Side-chain changes in a minibinder against a Cystobacterineae carrier domain

The binder covers a surface of short helices and loops on a carrier domain-containing protein from Cystobacterineae, where hydrophobic side chains lie among acidic ones. The binder itself is a helical protein of 82 residues. All structures and changes in binding described here are computed predictions, and none has been measured.

Target sequence: MNQPQLLAGLTRYVAEEILEGDAEDLLPTTPLLELGILNSLETARLMAFVEKQYGIRVPDDAMRVENLSSLKAIADMVYACAQARQA

Starting binder sequence: MSEEERRRREEERRELRERAREFIEAMKRLRGDDEEAIGMANLALIREANPELGELVEEFYRERGRFPTAREKWRLYRRLAR

Computed backbone of the complex, before any changes:
């Protein structure tokens, strides 16, 4: 499992489960946090999806602005969490 | 670009980062227990990042008695971007 695969899976989840298929203009750099697409419910569900799908638990101290700003940022964060767990 | 424009942009980015940090902290602290407080923190972030969207979200809240869902905010945003 690599970062591009994580990005693709996260993008599919957001497009289908959060945006209900209305995702034509969704990009890896779309500012999800600034637009309010990620709120408490959506973020919790996304993190639960990550744990279920990839076996990676994202710790609370990784929940920062830099890590939640976009799909790309989230994918990078999840990948980093995966690498740290395997160490 | 003038020095004052550069300083203004830097302050706007600083303010935006502050609102984003506050929203994240509200989500972590409340973990969904107080949707009203989390929604208000999110609105503050949206207003800083995109004032026109912020007004639409605020109007939605006043008219419906609840904050819009993520999909509803996305649709409002895309309408403005047209």
């Amino acid at each position: 499992m690599n970062q591009p695969q994580l990005l693709a899976g996260l993008t599919r989840y957001v497009a289908e489960e959060i945006l209900e298929g209305d995702a034509e203009d969704l990009l890896p750099t779309t500012p999800l946090l600034e637009l309010g697409i990620l709120n408490s419910l959506e973020t919790a569900r996304l993190m639960a999806f990550v744990e279920k799908q990839y076996g990676i638990r994202v710790p609370d101290d990784a929940m920062r602005v830099e890590n939640l700003s976009s799909l790309k940022a989230i994918a990078d964060m999840v990948y980093a969490c995966a690498q740290a767990r395997q160490a | 670009m003038s020095e004052e424009e550069r300083r203004r942009r830097e302050e706007e980015r600083r303010e935006l980062r502050e609102r984003a940090r506050e929203f994240i902290e509200a989500m972590k602290r409340l973990r969904g227990d107080d949707e009203e407080a989390i929604g208000m923190a999110n609105l503050a972030l949206i207003r800083e990042a995109n004032p026109e969207l912020g007004e639409l979200v605020e109007e939605f809240y006043r008219e419906r008695g609840r904050f819009p869902t993520a999909r509803e905010k996305w649709r409002l945003y895309r309408r403005l971007a047209r």

Each candidate carries one or more changes to the binder and is compared with the parent, the best design up to that point.

With Ala49Leu, the modelled interface deteriorates. Ala49, on the binder's second helix, rests against target Glu34, whereas the leucine candidate cannot be placed reliably on the target. A plausible inference is that this spot has room for little more than a methyl group.

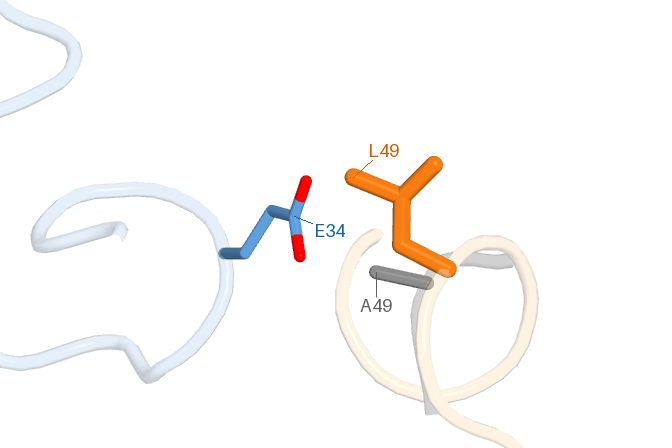
Ala49Leu beside target Glu34, with the old side chain gray, the new one orange and target residues blue. Throughout, dashed lines are the polar contacts of just the one model drawn; only those that persist from model to model count as bonds in the text.

Combining Ala49Arg, Ala70Ile, Arg71Lys and Lys73Asn makes the modelled interface deteriorate sharply. In the parent's fourth helix, Ala70 touches target Ile37, Arg71 lies against target Leu19 and forms a salt bridge with target Glu20, and Lys73 hydrogen-bonds to the backbone of target Gly36. The candidate's binding mode is uncertain. Enlarging both alanines may crowd the interface, but no change can be singled out.

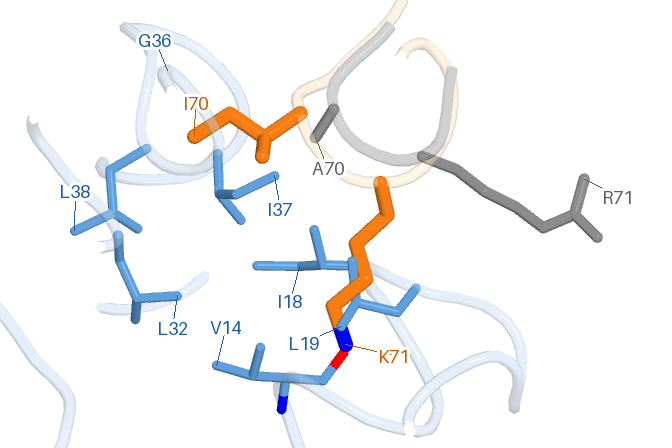
Ala70Ile and Arg71Lys, overlaid on the parent's pose, near target Leu19, Gly36 and Ile37.

The modelled interface deteriorates under Leu16Phe, Ile24Tyr and Leu53Val. The parent's Leu16 meets target Glu34, its Leu53 grazes target Leu35, and its Ile24 nestles among target Leu33, Arg64, Val65 and Leu68. Aromatic rings may be too bulky for these first-helix sites, although the changes are untested separately and the candidate has no dependable placement.

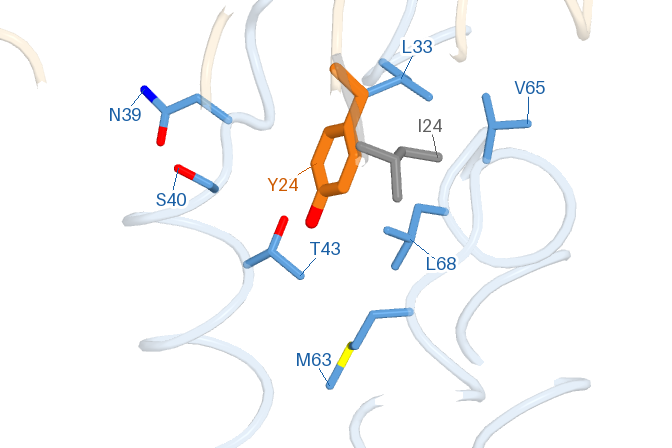
Ile24Tyr with target Leu33, Met63, Val65 and Leu68.

Ala70Leu, made alone, causes the modelled interface to deteriorate. The alanine sits against target Ile37, and with leucine the position of the binder becomes uncertain. Together with the earlier candidate containing isoleucine here, this suggests that a hydrophobic neighbor does not guarantee space for a larger hydrophobic residue.

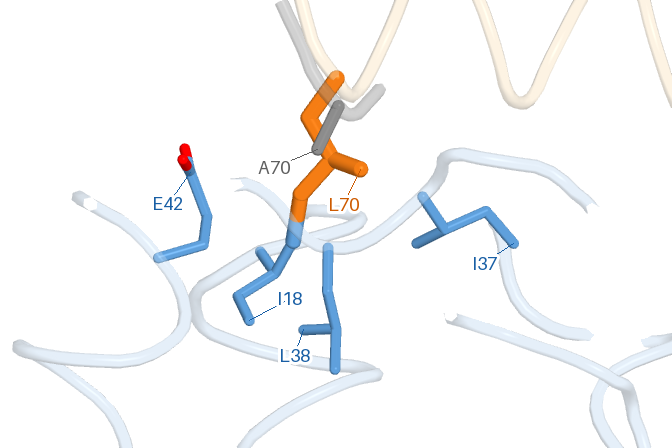
Ala70Leu near target Ile18, Ile37, Leu38 and Glu42.

Arg78Lys leaves the modelled interface essentially unchanged. Arg78, on the fourth helix, forms salt bridges with target Asp22 and Asp25. Lysine keeps the bridge to Asp22 and still touches Asp25, so either positive side chain appears to suit this acidic loop. The parent retains arginine.

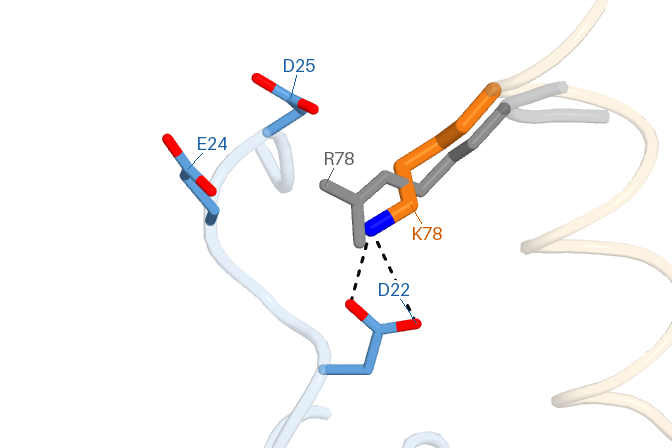
Arg78Lys beside target Asp22, Glu24 and Asp25.

When Ala20Asn, Ala49Val, Leu53Met and Arg78Tyr are introduced together, the modelled interface deteriorates. The candidate puts a polar group where Ala20 meets target Val65, enlarges Ala49 beside target Glu34, alters the light contact with target Leu35, and removes the charge facing target Asp22 and Asp25. Any of these could contribute, and the predicted complex is too uncertain to distinguish them.

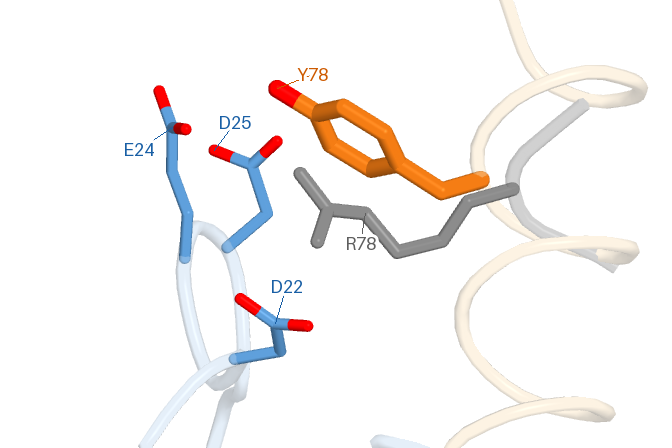
Arg78Tyr beside target Asp22, Glu24 and Asp25.

After Leu45Ile, the modelled interface holds about level. Leucine on the second helix lies against target Leu33 and Glu34, which isoleucine only brushes. Binder Phe23 and Ile24 lose some contact, while binder Ile38, Asn42 and Leu53 gain contact with target Asn39, Gly36 and Leu35, respectively. These shifts may offset one another, and Leu45 stays.

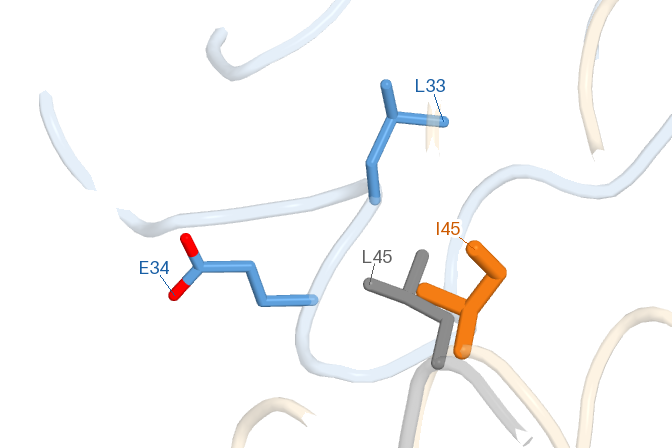
Leu45Ile next to target Leu33 and Glu34.

Ile46Tyr produces a large deterioration in the modelled interface. Ile46, also on the second helix, contacts target Leu35, but no trustworthy arrangement emerges with tyrosine. The long, rigid ring probably cannot fit where the compact aliphatic side chain does.

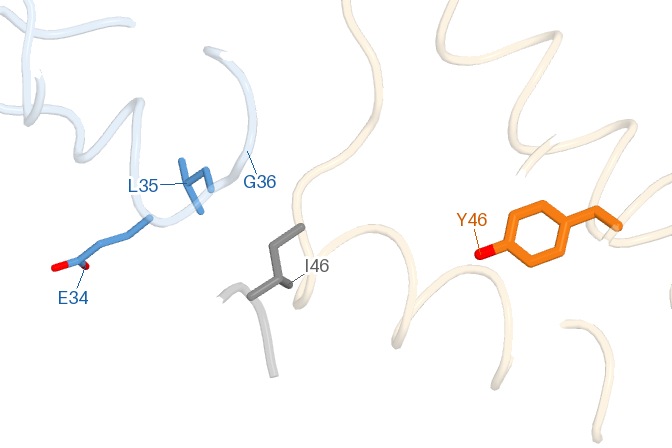
Ile46Tyr, overlaid on the parent's pose, with target Glu34, Leu35 and Gly36.

With Asp33Arg, the modelled interface improves, and this candidate becomes the parent. Neither residue at this binder loop position makes a lasting contact with the target, and the only gain is between binder Leu53 and target Leu35. Reversing the charge might help near an acidic target, but the contacts do not establish a cause.

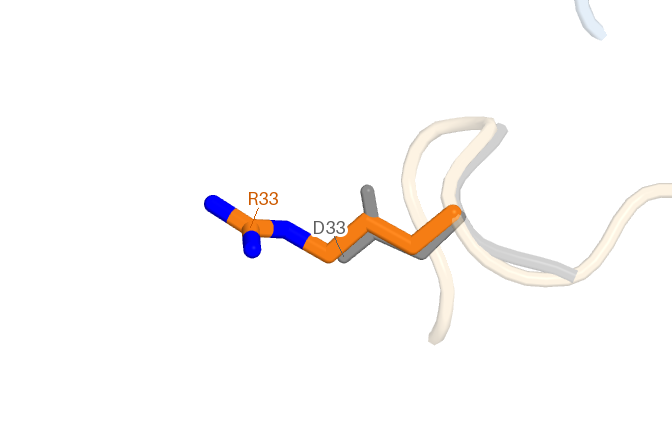
Asp33Arg, with no target residue close enough to be drawn.

The set Arg21Glu, Glu35Gln, Ile38Val and Lys73Ser improves the modelled interface and is carried forward. Binder Glu21 meets target Val65 more fully than arginine did. Binder Gln35 gives up a hydrogen bond to target Ser40, which Val38 now only skims, and Ser73 stays against target Gly36 without lysine's hydrogen bond. Binder Lys28 and Asn42 gain hydrogen bonds to the backbones of target Met63 and Leu33, while Ile46 loses contact. The benefit may come from a slight reseating of the binder and cannot be assigned to one change.

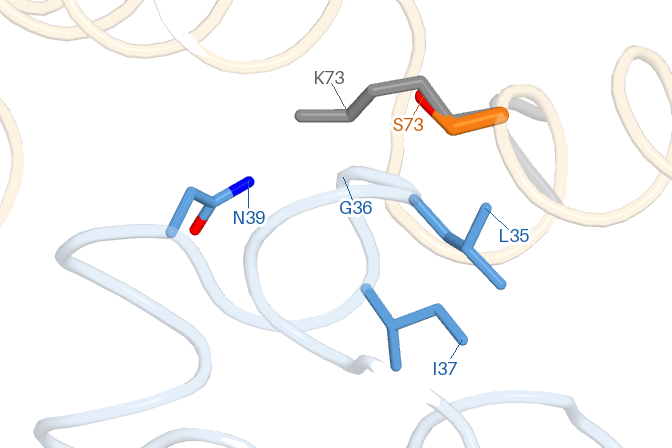
Lys73Ser near target Leu35, Gly36, Ile37 and Asn39.

Adding a hydroxyl through Phe23Tyr makes the modelled interface deteriorate. On the first helix, Phe23 lies against target Leu33, Leu38 and Asn39. Tyrosine keeps the Leu33 contact and hydrogen-bonds to the backbone of Leu38, but loses the close fit against Leu38 and Asn39. The new bond apparently does not repay that loss and the cost of burying a polar group.

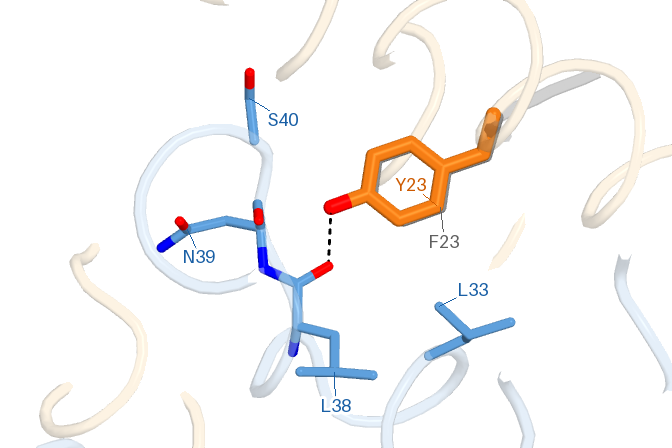
Phe23Tyr with target Leu33, Leu38, Asn39 and Ser40.

The modelled interface deteriorates severely with Met27Leu, Arg71Glu and Trp74Gln, and the candidate has no well-defined placement. The parent's Met27 covers target Asn39 and Ser40. Its Trp74 spreads across a patch that includes target Leu19, Leu26 and Ile37 and hydrogen-bonds to the backbone of target Asp22. Glutamine offers much less hydrophobic surface, and binder Glu71 would face the like charge of target Glu20. Both are likely costs, though neither is isolated.

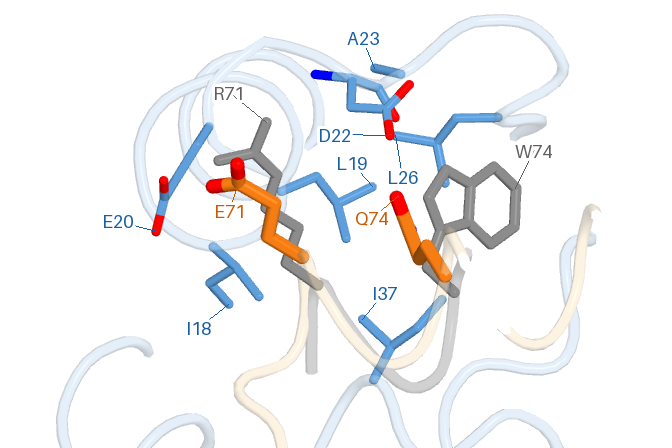
Trp74Gln and Arg71Glu, overlaid on the parent's pose, near target Leu19, Glu20, Asp22, Leu26 and Ile37.

Lys28Leu improves the modelled interface and enters the parent. Lysine, late in the first helix, touches target Met63 and hydrogen-bonds to its backbone. Leucine keeps the contact without the bond. A nonpolar side chain seems the better partner for methionine, perhaps because no charged group has to shed water.

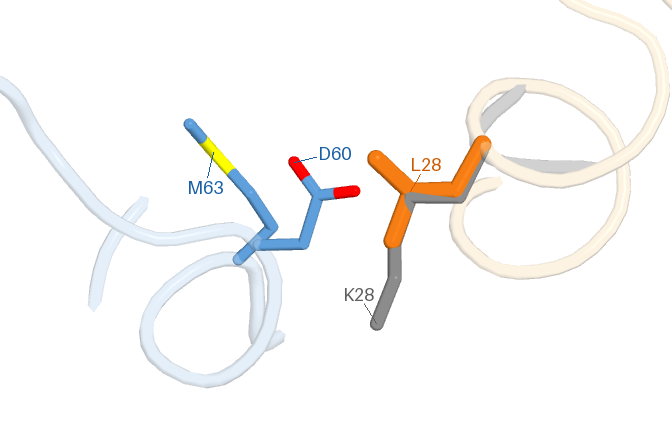
Lys28Leu beside target Asp60 and Met63.

With Arg8Glu, Leu16Val and Asn42Phe, the modelled interface improves, and all three are kept. Binder position 8 makes no steady contact in either form, and Val16 still meets target Glu34. On the second helix, Phe42 trades a hydrogen bond to the backbone of target Leu33 for contact across target Leu33, Gly36, Leu38 and Asn39. Binder Arg13 gains a salt bridge with target Glu34, and neighboring contacts shift. The ring's broad coverage is an attractive explanation, but the credit belongs to the group.

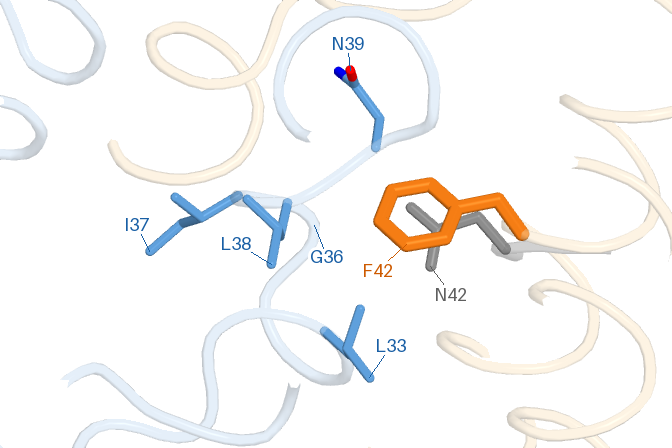
Asn42Phe among target Leu33, Gly36, Ile37, Leu38 and Asn39.

Val16His, Leu45Met and Arg75His together bring a steep deterioration in the modelled interface. His16 lacks valine's contact with target Glu34, Met45 preserves the contact with target Leu33, and His75 gains a hydrogen bond to target Asp22, which arginine hardly reached. Binder Arg13 loses its salt bridge, and Phe42 and Ile46 lose contact with target Leu33 and Gly36, respectively. The disturbance around this stretch of the target seems to outweigh the added bond.

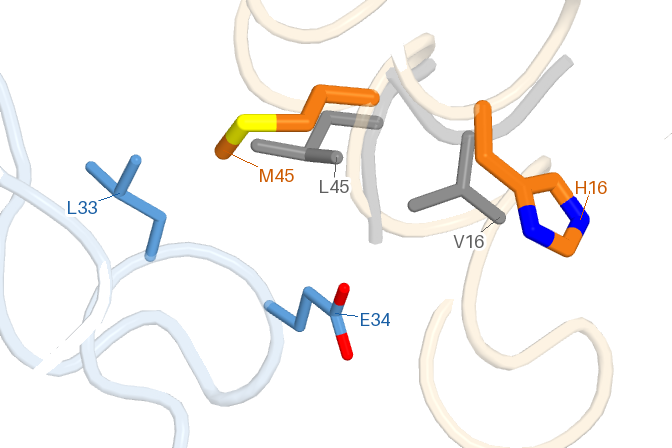
Leu45Met and Val16His near target Leu33 and Glu34.

For Phe23Trp, Phe42Ala and Leu45Tyr, the modelled interface deteriorates greatly. Ala42 makes none of the phenylalanine's contacts. Trp23 keeps target Leu33 and reaches target Leu38 but leaves target Asn39 and Ser40, while Tyr45 adds contact with target Glu34. The salt bridge from binder Arg13 disappears, and binder Glu21 comes near the like charge of target Glu66. Larger rings nearby apparently cannot replace the one removed, although the individual effects are unresolved.

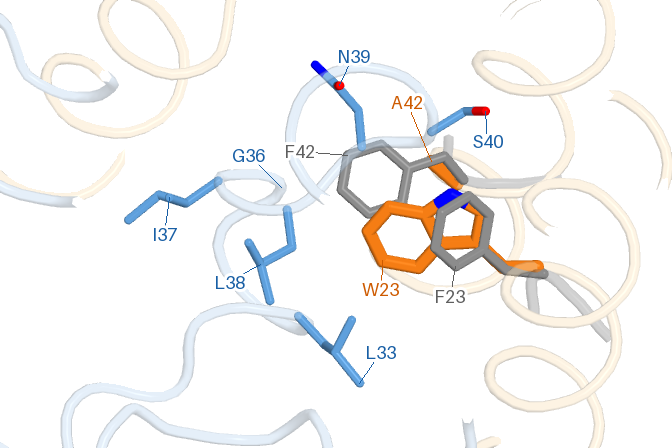
Phe23Trp and Phe42Ala with target Leu33, Gly36, Leu38, Asn39 and Ser40.

Tyr77His is enough to make the modelled interface deteriorate strongly. Both rings reach target Leu35 from the fourth helix, so the local contact list explains little. Histidine is smaller and more polar and may cover the leucine less well. Contacts also shift elsewhere, with binder Phe23 leaving target Ser40, Phe42 leaving target Leu33, and Ile46 gaining target Glu34 and Leu35.

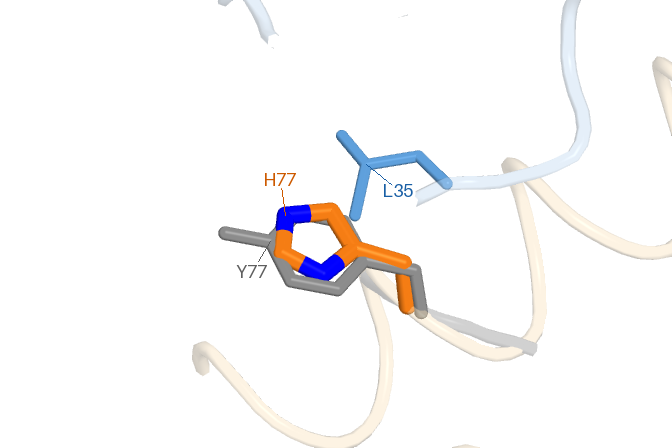
Tyr77His next to target Leu35.

Ile46Phe leads to a large deterioration of the modelled interface. In this parent, Ile46 rests on target Gly36, and the phenylalanine candidate cannot be positioned with confidence. Since tyrosine has a similar effect, the likely problem is the size and shape of the ring rather than a hydroxyl.

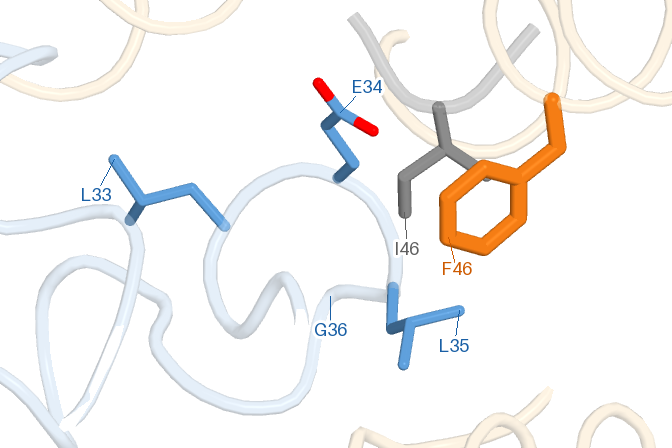
Ile46Phe near target Leu33, Glu34, Leu35 and Gly36.

The modelled interface deteriorates markedly with Val16Leu, Ile24Val and Arg75Ala. Leu16 makes only glancing contact with target Glu34, and Ala75 loses a marginal contact with target Asp22. Val24 keeps target Val65 and Leu68 and gains target Leu33, but no longer reaches target Met63 or Arg64. The salt bridge from binder Arg13 is again lost. Isoleucine may fill its site better than valine, though the other changes could also be responsible.

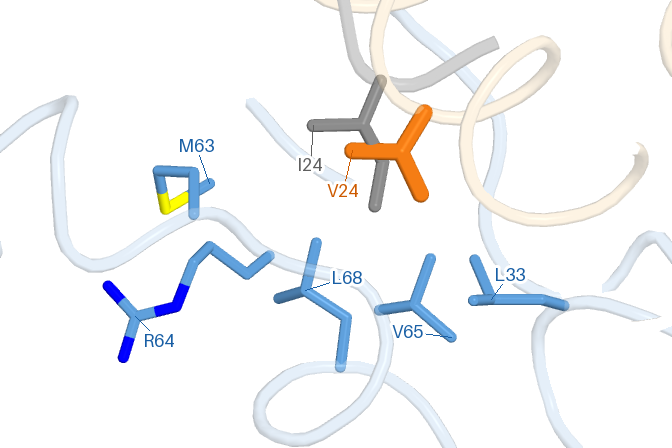
Ile24Val among target Leu33, Met63, Arg64, Val65 and Leu68.

The best design overall carries Arg8Glu, Leu16Val, Arg21Glu, Lys28Leu, Asp33Arg, Glu35Gln, Ile38Val, Asn42Phe and Lys73Ser. Its modelled interface is greatly improved over the start and is predicted with confidence.

Final binder sequence: MSEEERREREEERREVRERAEEFIEAMLRLRGRDQEAVGMAFLALIREANPELGELVEEFYRERGRFPTARESWRLYRRLAR

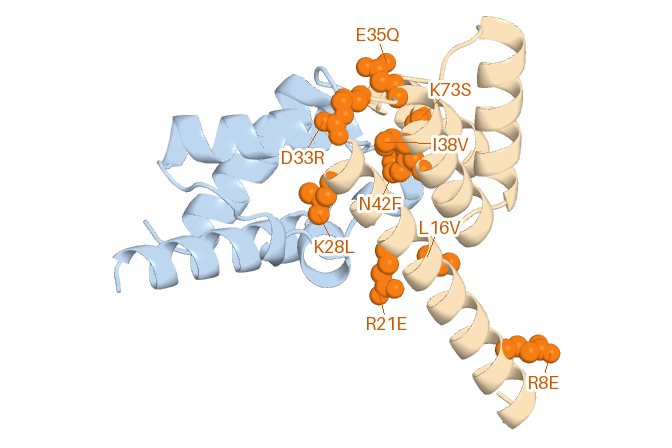
The whole final complex, with the target pale blue, the binder pale orange and side chains that differ from the start as orange spheres.

The predictions favor a closely fitted hydrophobic center on this target. Binder Phe23 and Phe42 cover the stretch from target Leu33 to Ser40, supported by an aliphatic residue at binder position 45. Binder Ile24 and Leu28 suit the patch around target Met63 and Val65, Tyr77 covers target Leu35, and Trp74 spans target Leu19, Leu26 and Ile37. Around this center, the favored design places arginines at binder positions 13, 17, 31, 71 and 78, opposite target Glu34, Glu66, Asp60, Glu20 and the Asp22 and Asp25 pair, respectively. Lysine serves about equally well at 78.

The predictions also favor keeping binder positions 49 and 70 as small as alanine and position 46 aliphatic, with valine at 16 supported only in combination. They argue against aromatic rings at 46, tyrosine at 23, histidine at 77 and, less directly, removal of the rings at 42 and 74 or an acid facing target Glu20. On this surface, an added hydrogen bond is not expected to make up for a poorer hydrophobic fit.